# Recognizing a polar surface on a DUF3828 protein

A surface of charged side chains, serines and glycines poses a hard problem of recognition: it offers little hydrocarbon to bury, and its polar groups need new partners for the water they give up. The target here, a DUF3828 domain-containing protein from Aliidiomarina, presented such a site to an antibody Fv. All structures and binding outcomes described below were computed rather than measured.

Target: MKLRNTWAAALTVMGALLLTGCWEQKIQEPEAHERAIDYFELLYNERDIEAAAKLATEEHRQLIMRYGSVASVGRYLYNMDFDHVEVNADRQGVTLFNEQANTARVQVSLGGVSGSRRVETIRDVLMVREGGKWYLARILDGPMN

Starting Fv: VH: QVQLQESGAEVMKPGASVKISCKATGYTFTDNDMEWVKQRPGHGLEWIGEIDPDDGETYYNEKFKGKATFTADTSSNTAYMQLSSLTSEDSAVYYCARFTGDDAYWGQGTTLTVSS VL: DIELTQSPATLSVTPGDSVSLSCRASQSISKFLHWYQQKSHESPRLLIKYADKLASGIPSRFSGSGSGTDFTLSINSVETEDFGMYFCQQLYNSPFTFGGGTKLEIK

Predicted starting complex, target first:
């Protein structure tokens, strides 16, 4: 349901006025699971490693940039490579580590094709909040990581 | 610029074999699978299969197992498809293609005519 | 194998008309579908990636929509260079099958 989506089209505000659905969306920060989706969409579907890196913590950004390409990150760092991926996550798959809500485990499902094989996988990612925004810190191998 | 250059048209007799080549330029040959597609009027486009030039692994549409055989030569950046035991049903245009997440590049097509 | 059924088989239009072409999959393929244009004696040309993404260099009068089993290619205000064959292809699972095609022809 998008109660604030298109009615603001008549005004088309990118920093003007006080208003309505589209400007309201610009102020609201995405939740941890939404940022996890955005990360993998940028990485695998847009194939824009620099844009994906901006959604990672400083340490993780430096790590993926050392691999230098989306293919190398997927193949050698994450051990999951896709030509294109369908990414899903929701609030039910989020586990906060404390009440301050600065660190979360987010369950992400990824489905796509690698070569000629269909691949479906579920990964947990560690998300951390810095300056009010969620960043991907690493992919977890299990609940104790 | 990505380019896939196929070998020229072939006229063959039934029962023979033919080898169609596809030379790749403008990208790292081993980075992507090479796809093969058949096109006949009235039968549309049919995916034959693919080869991974990095390790030589092949995947065939079941319909074409035993008919088509793929190889790749990384020293010449060339993929090959051999068609065996030719019949008139093998008369078609054959494409090599490179499908990536963002792009699809096709060879110019190789026309194969099988007639007595 | 995943079957793709394209309809109509032939679509006769006048330049300036807006049209929609259908591709239906025998099972869900999510958004793993490409659309191609093929003119006489040419190789296929990628138009739409993954159901709704415009391929590089393709005019904005082309658009795609759909997910699951029902997909649509739309051409807003057909131009004379748009006449030809249109194919869909699923990228969900091998064999990566094609639809039978829709011929777009001048009325």
């Amino acid at each position: 349901m998008k109660l604030r989506n298109t009615w603001a089209a008549a005004l088309t505000v990118m920093g003007a006025l006080l208003l309505t659905g589209c400007w309201e969306q610009k102020i609201q920060e995405p939740e941890a699971h939404e940022r996890a989706i955005d990360y993998f969409e940028l990485l695998y579907n847009e194939r824009d490693i620099e844009a994906a890196a901006k959604l990672a913590t400083e340490e993780h950004r430096q790590l993926i940039m050392r691999y230098g390409s989306v293919a190398s990150v997927g193949r050698y760092l994450y051990n999951m490579d896709f030509d294109h991926v369908e990414v899903n996550a929701d609030r039910q798959g989020v586990t906060l580590f404390n009440e301050q809500a600065n660190t979360a485990r987010v369950q992400v499902s990824l489905g796509g094709v690698s070569g000629s094989r269909r691949v479906e996988t579920i990964r947990d990612v560690l998300m951390v909040r810095e300056g009010g925004k969620w960043y991907l810190a690493r992919i977890l191998d299990g609940p104790m990581n | 610029q990505v380019q896939l250059q196929e070998s020229g048209a072939e006229v063959m007799k039934p029962g023979a074999s033919v080898k169609i080549s596809c030379k790749a330029t403008g990208y790292t040959f081993t980075d992507n699978d090479m796809e093969w597609v058949k096109q006949r009027p009235g039968h549309g486009l049919e995916w034959i299969g693919e080869i991974d030039p990095d390790d030589g692994e092949t995947y065939y549409n079941e319909k074409f197992k035993g008919k088509a055989t793929f190889t790749a030569d990384t020293s010449s950046n060339t993929a090959y498809m051999q068609l065996s035991s030719l019949t008139s049903e093998d008369s078609a245009v054959y494409y090599c293609a490179r499908f990536t997440g963002d792009d699809a590049y096709w060879g110019q097509g190789t026309t194969l005519t099988v007639s007595s | 194998d995943i079957e793709l059924t394209q309809s109509p088989a032939t679509l006769s239009v006048t330049p300036g008309d807006s049209v929609s072409l259908s591709c239906r999959a025998s099972q869900s393929i999510s958004k793993f579908l490409h659309w191609y244009q093929q003119k006489s004696h040419e190789s296929p040309r990628l138009l739409i990636k993954y159901a709704d993404k415009l391929a590089s260099g393709i005019p904005s009068r082309f658009s795609g929509s759909g997910s699951g089993t029902d997909f649509t290619l739309s051409i807003n205000s057909v131009e004379t260079e748009d006449f030809g064959m249109y194919f869909c292809q699923q990228l969900y699972n091998s064999p990566f099958t094609f639809g039978g095609g829709t011929k777009l022809e001048i009325k």

Antibody residues are marked HC (heavy chain) or LC (light chain) and numbered sequentially along each chain. Unmarked residues belong to the target.

In the starting design, the first lead, HC E50 and LC S94 hydrogen-bonded to the target's loop residue S116, while HC Y59 and LC F96 rested against it. On the neighbouring strands, LC F32 covered H84, G112 and R118, LC Y50 met H84, LC Y92 lay along R118, and LC S30 hydrogen-bonded to E86.

## Mutant 1

Upon mutation of LC S30->Y and LC Y92->N, the complex was predicted to form less readily. The small hydroxyl partner of E86 became bulky, and the ring against R118 became a short amide. Either change could have been responsible, as the mutant had no reliable modelled pose.

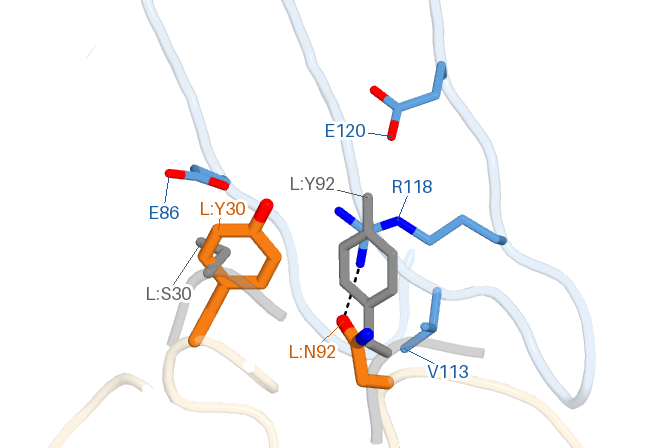
LC Y92->N and LC S30->Y near E86, V113 and R118, with old side chains gray, new ones orange and target residues blue. In every panel, a dashed line is a polar contact in that particular model; the discussion ignores those that don't recur across predictions.

## Mutant 2

With LC F32->S, LC Y92->D and LC N93->G, computed binding came out weaker than for the current lead. The rings covering H84, G112 and R118 were removed, along with an asparagine that only grazed the target, and no dependable complex emerged. An acid near R118 apparently could not make up for the combined loss.

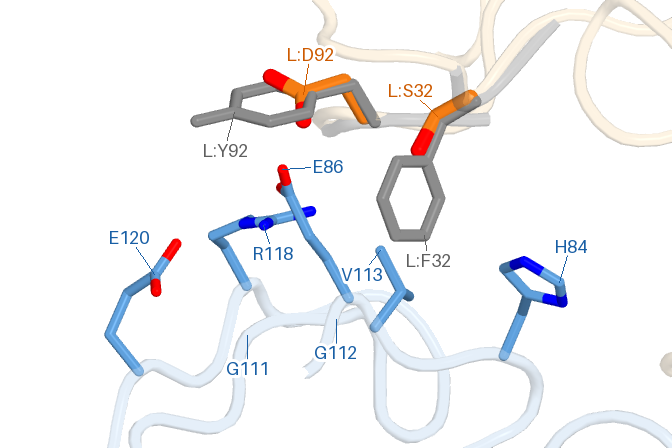
LC F32->S and LC Y92->D, laid onto the lead's pose beside H84, G112 and R118.

## Mutant 3

The HC Y59->F, LC Y50->M mutant's predicted grip on the target was looser than before. The ring beside S116 lost its hydroxyl, and the ring against H84 became a flexible thioether. The binding geometry was uncertain, and the two effects could not be separated.

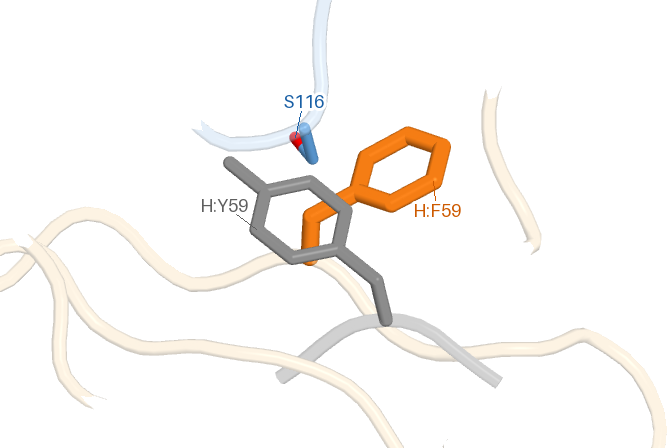
HC Y59->F beside S116.

## Mutant 4

As long as HC D52->R, HC Y59->W and HC D102->S were included, the antibody was expected to outbind the current lead by a wide margin. The indole of HC W59 covered G115 as well as S116, plausibly because glycine leaves the backbone open to a broad ring. HC S102 gave up a marginal contact with R47. Elsewhere, the HC T30 backbone hydrogen-bonded to R75, HC D31 met A71, and HC E50 reached G115.

HC R52 replaced an unengaged acid and brought a positive charge near R75, normally a liability. No single mutation could be credited, and all three were carried forward.

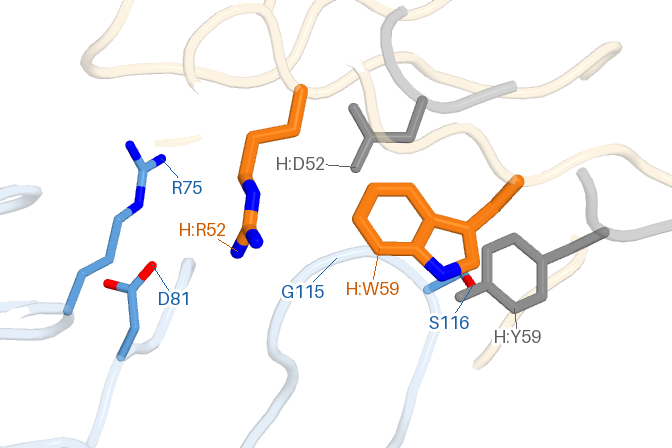
HC Y59->W and HC D52->R with R75, G115 and S116.

## Mutant 5

HC G101->A on the target: a large predicted impairment. The glycine had only brushed R47 and D83, yet one added methyl group left no credible pose. Such faint contacts did not explain the loss. The loop may have needed glycine's small size or its backbone freedom.

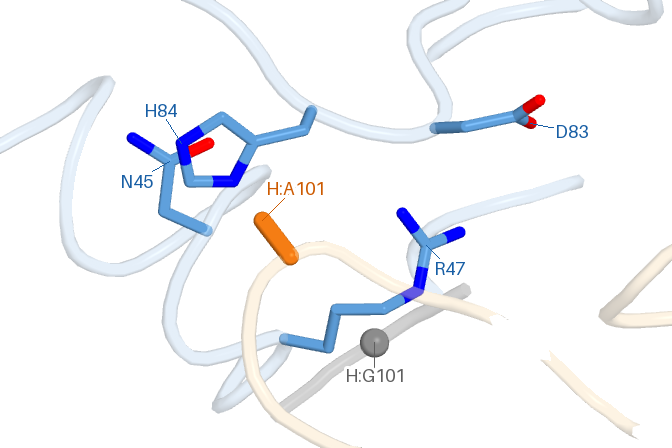
HC G101->A, laid onto the lead's pose near N45, R47 and D83.

## Mutant 6

The computed consequence of HC N32->Y, HC G101->I and HC S102->D was greatly weakened binding. Neither HC N32 nor HC S102 had held the target steadily, and the mutant could not be placed with confidence. Since even alanine had been costly in place of HC G101, the branched isoleucine was the likeliest cause.

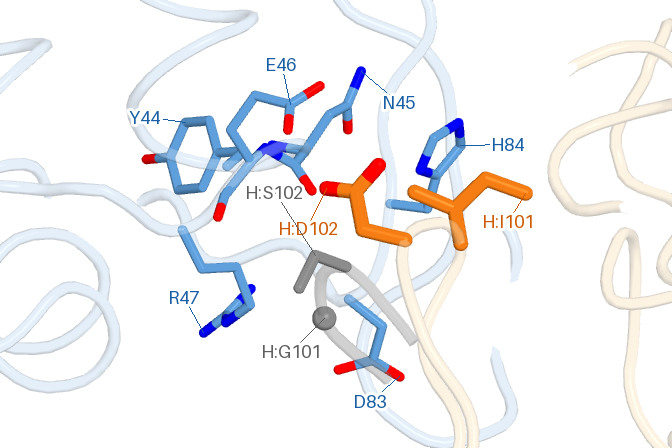
HC G101->I and HC S102->D, laid onto the lead's pose near N45, R47 and D83.

## Mutant 7

Upon mutation of HC F99->L and LC S94->D, the modelled complex formed more readily. LC D94 stayed against S116, now hydrogen-bonding backbone to backbone, while HC residue 99 made no lasting contact in either form. HC D33 and HC E50 gained salt bridges to R117, which suggested an indirect benefit through the seating of the target loop. Both mutations entered the current lead.

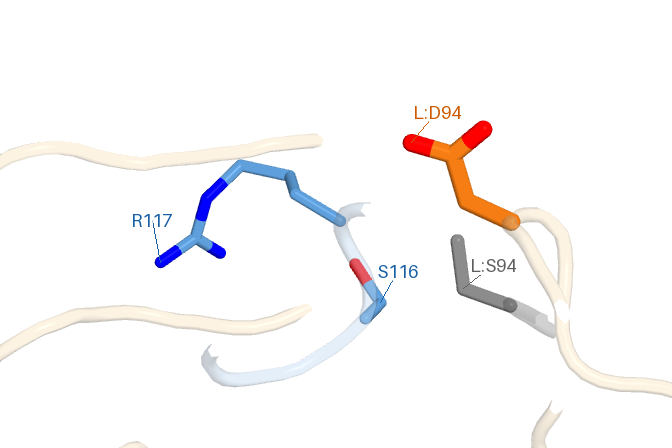
LC S94->D beside S116 and R117.

## Mutant 8

With LC F32->T, predicted binding came out far weaker than for the current lead. The phenyl ring had spanned H84, E86, G112, V113 and R118, whereas threonine scarcely reached H84 and E86. The salt bridge from HC D33 to R117 also disappeared, and HC D33 and HC E50 ended up near the like-charged D83. The broad ring seemed to position both chains on the target.

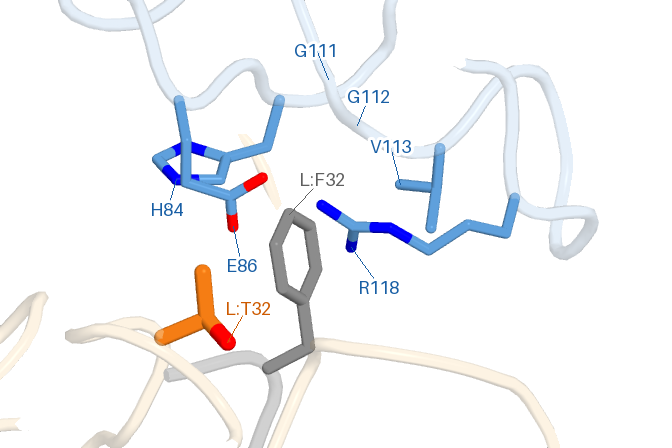
LC F32->T among H84, E86, G112, V113 and R118.

## Mutant 9

The LC Y92->L mutant's computed grip was looser than before. Leucine still touched R118, but the backbone hydrogen bond to that residue was lost, as was the one between LC D94 and S116. A flat aromatic face probably suited the arginine, and aligned the antibody loop, better than a branched aliphatic group did.

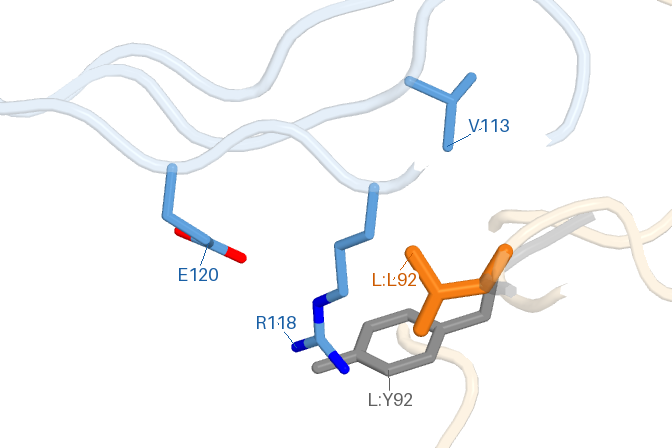
LC Y92->L near V113, R118 and E120.

## Mutant 10

As long as HC D33->Y was included, the antibody was predicted to outbind the current lead. Aspartate had touched G115 and formed a salt bridge with R117. Tyrosine lay across S114 and G115 and hydrogen-bonded to S114 and R117. Wider coverage with a polar tip apparently outweighed the loss of both the ion pair and a contact between LC F32 and R118. The mutation was kept.

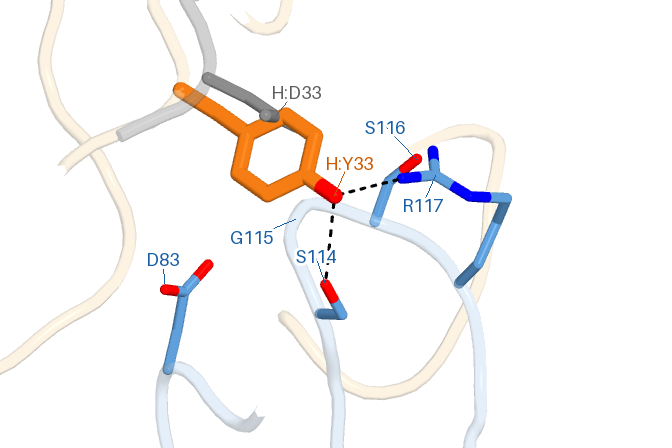
HC D33->Y beside S114, G115 and R117.

## Mutant 11

LC Y50->Q with LC Y92->D on the target: a severe predicted impairment. The rings against H84 and R118 gave way to smaller polar groups, and no trustworthy pose remained. The result agreed with the preference for tyrosine at LC position 92 in mutant 9, although the share due to LC Y50 was unknown.

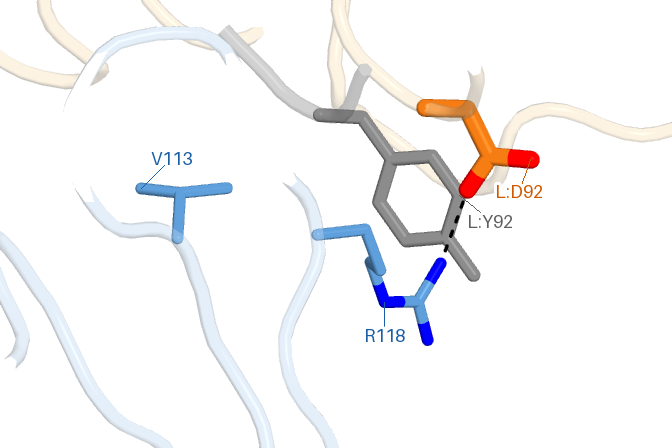
LC Y92->D near V113 and R118.

## Mutant 12

The modelled consequence of HC Y33->M was sharply weakened binding, with no well-defined complex. Methionine retained hydrophobic bulk but had neither the flat ring that covered S114 and G115 nor the hydroxyl for bonding to S114 and R117. Bulk alone appeared insufficient against this polar loop.

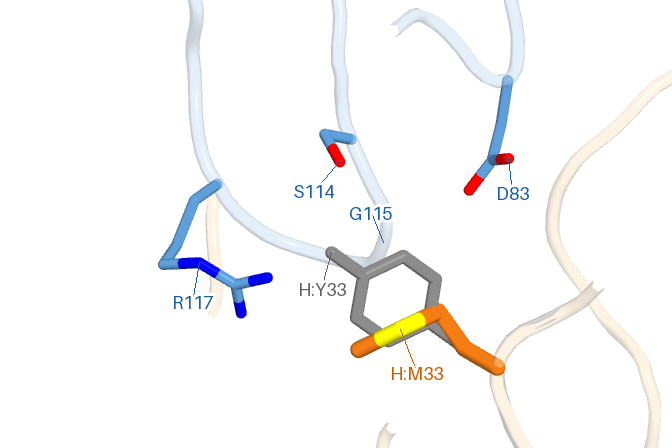
HC Y33->M, laid onto the lead's pose beside S114, G115 and R117.

## Mutant 13

Upon mutation of HC R52->H, HC G101->D and HC S102->T, the complex was predicted to form far less readily. Histidine settled against R75 in place of a like charge, and HC D55 gained a salt bridge there. However, the backbone hydrogen bonds from HC T30 and HC D31 to R75 vanished, as did the bond from HC Y33 to S114.

HC T102 let go of R47, and HC D101 only skimmed N45 and D83. Loss of the glycine was again a plausible cause, though it was not isolated here.

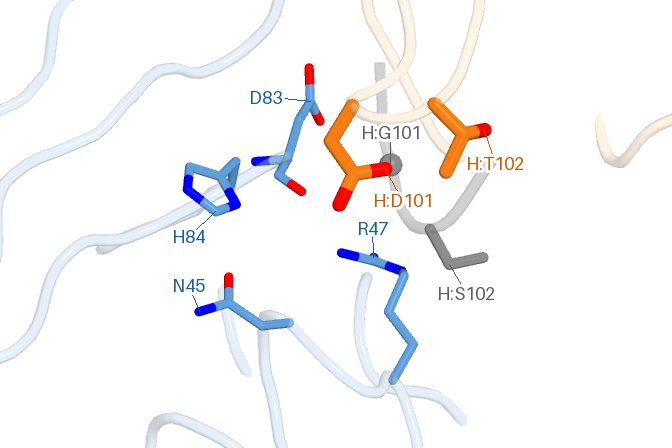
HC G101->D and HC S102->T near N45, R47 and D83.

## Mutant 14

With HC Y33->G and LC F96->L, computed binding came out weaker than for the current lead. Glycine surrendered the tyrosine's hold on S114, G115 and R117, while leucine remained against S116. New hydrogen bonds, from HC T100 to the G115 backbone and from LC N93 to the R118 backbone, may have softened the loss.

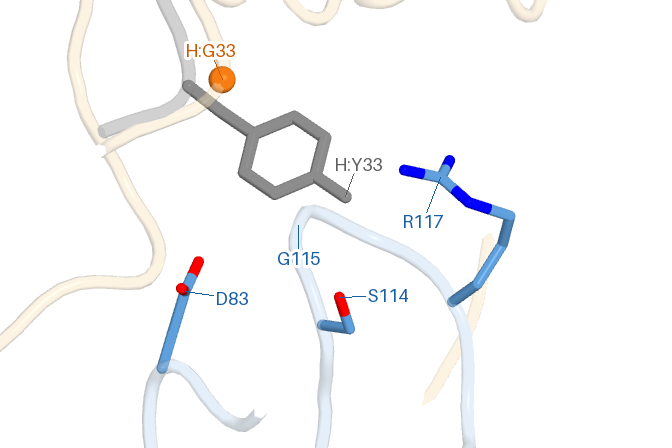
HC Y33->G beside S114, G115 and R117.

## Mutant 15

The HC Y33->P, HC R52->S, HC D54->E mutant's predicted grip was far looser than before. Proline could not supply the tyrosine's hydrogen bonds, and glutamate lengthened an acid that had been bonded to R75 and Y76. Without a reliable pose, the damage could not be apportioned among the three mutations.

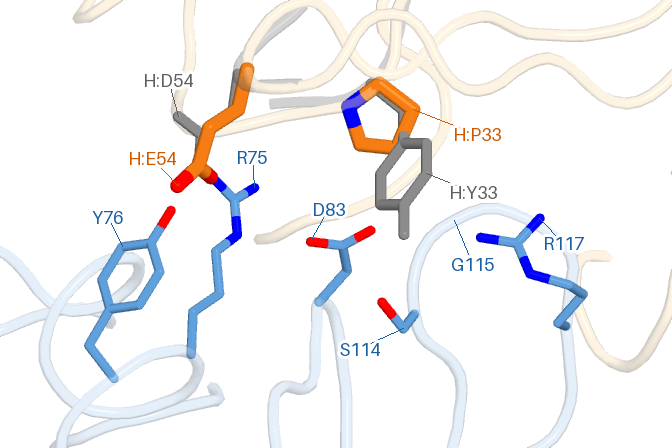
HC Y33->P and HC D54->E, laid onto the lead's pose near R75, Y76, S114 and R117.

## Mutant 16

As long as HC D54->F and LC N93->D were included, the antibody was expected to underperform the current lead. Phenylalanine lay against R75 and Y76 but forfeited the salt bridge to the former and the hydrogen bond to the latter. HC D31 lost its backbone bond to R75, and HC R52 left that arginine only to approach R117. LC D93 touched R118 as asparagine had, without forming an ion pair, so the heavy-chain mutation seemed the likelier cause.

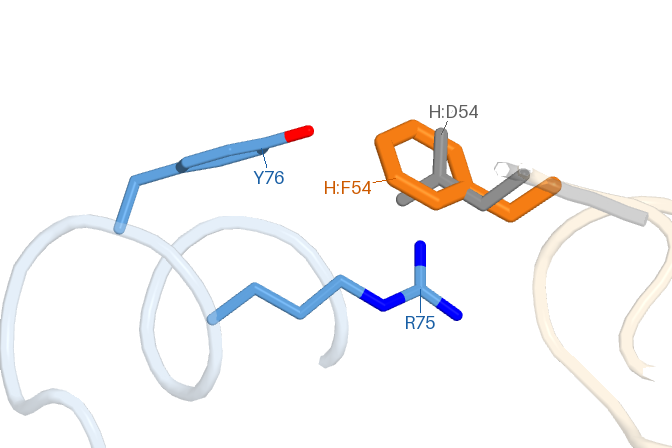
HC D54->F beside R75 and Y76.

## Mutant 17

LC F96->L on the target: a large predicted impairment. Leucine contacted S116 as phenylalanine had, but LC Y92 lost its backbone hydrogen bond to R118. That change hardly explained the size of the effect. The same mutation had cost less alongside HC Y33->G in mutant 14, which suggested that effects around this loop were not additive.

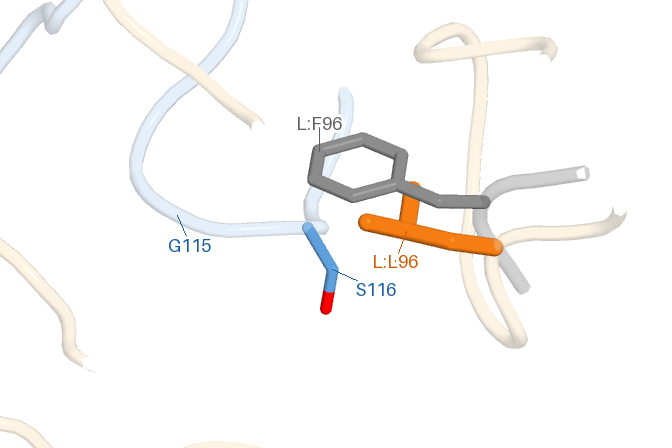
LC F96->L beside G115 and S116.

## What the target favored

The best design was mutant 10, predicted to bind far better than the starting Fv. It carried HC D33->Y, HC D52->R, HC Y59->W, HC F99->L, HC D102->S and LC S94->D.

Final Fv: VH: QVQLQESGAEVMKPGASVKISCKATGYTFTDNYMEWVKQRPGHGLEWIGEIRPDDGETWYNEKFKGKATFTADTSSNTAYMQLSSLTSEDSAVYYCARLTGSDAYWGQGTTLTVSS VL: DIELTQSPATLSVTPGDSVSLSCRASQSISKFLHWYQQKSHESPRLLIKYADKLASGIPSRFSGSGSGTDFTLSINSVETEDFGMYFCQQLYNDPFTFGGGTKLEIK

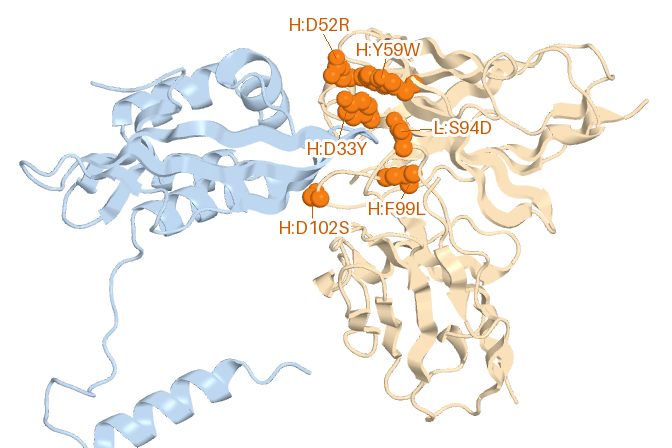
The final complex, with the target pale blue, the antibody pale orange and side chains that differ from the start as orange spheres.

The predictions favored enclosing the target's S114 to R117 segment with aromatic rings and polar partners. HC Y33 supplied both a ring and a hydroxyl, HC E50 bonded to S116 and R117, and LC D94 met the S116 backbone. HC W47 and LC F96 flanked S116, while HC W59 finally lay against R117.

On the strands, the predictions preferred aromatic faces at LC F32 and LC Y92. Support for a ring at LC Y50 against H84, and a small hydroxyl at LC S30 toward E86, came only from combined mutations. The same held for a short acid at HC D54, which joined the HC T30 and HC D31 backbones in holding the helix at R75.

The predictions disfavored any tested side chain in place of HC G101, and the exchange of interface rings for smaller or aliphatic groups, even where contact survived. Charge matching alone was a poor guide: no mutant that added an acid near R118 improved, and a neutral tyrosine outperformed a salt-bridging aspartate beside R117.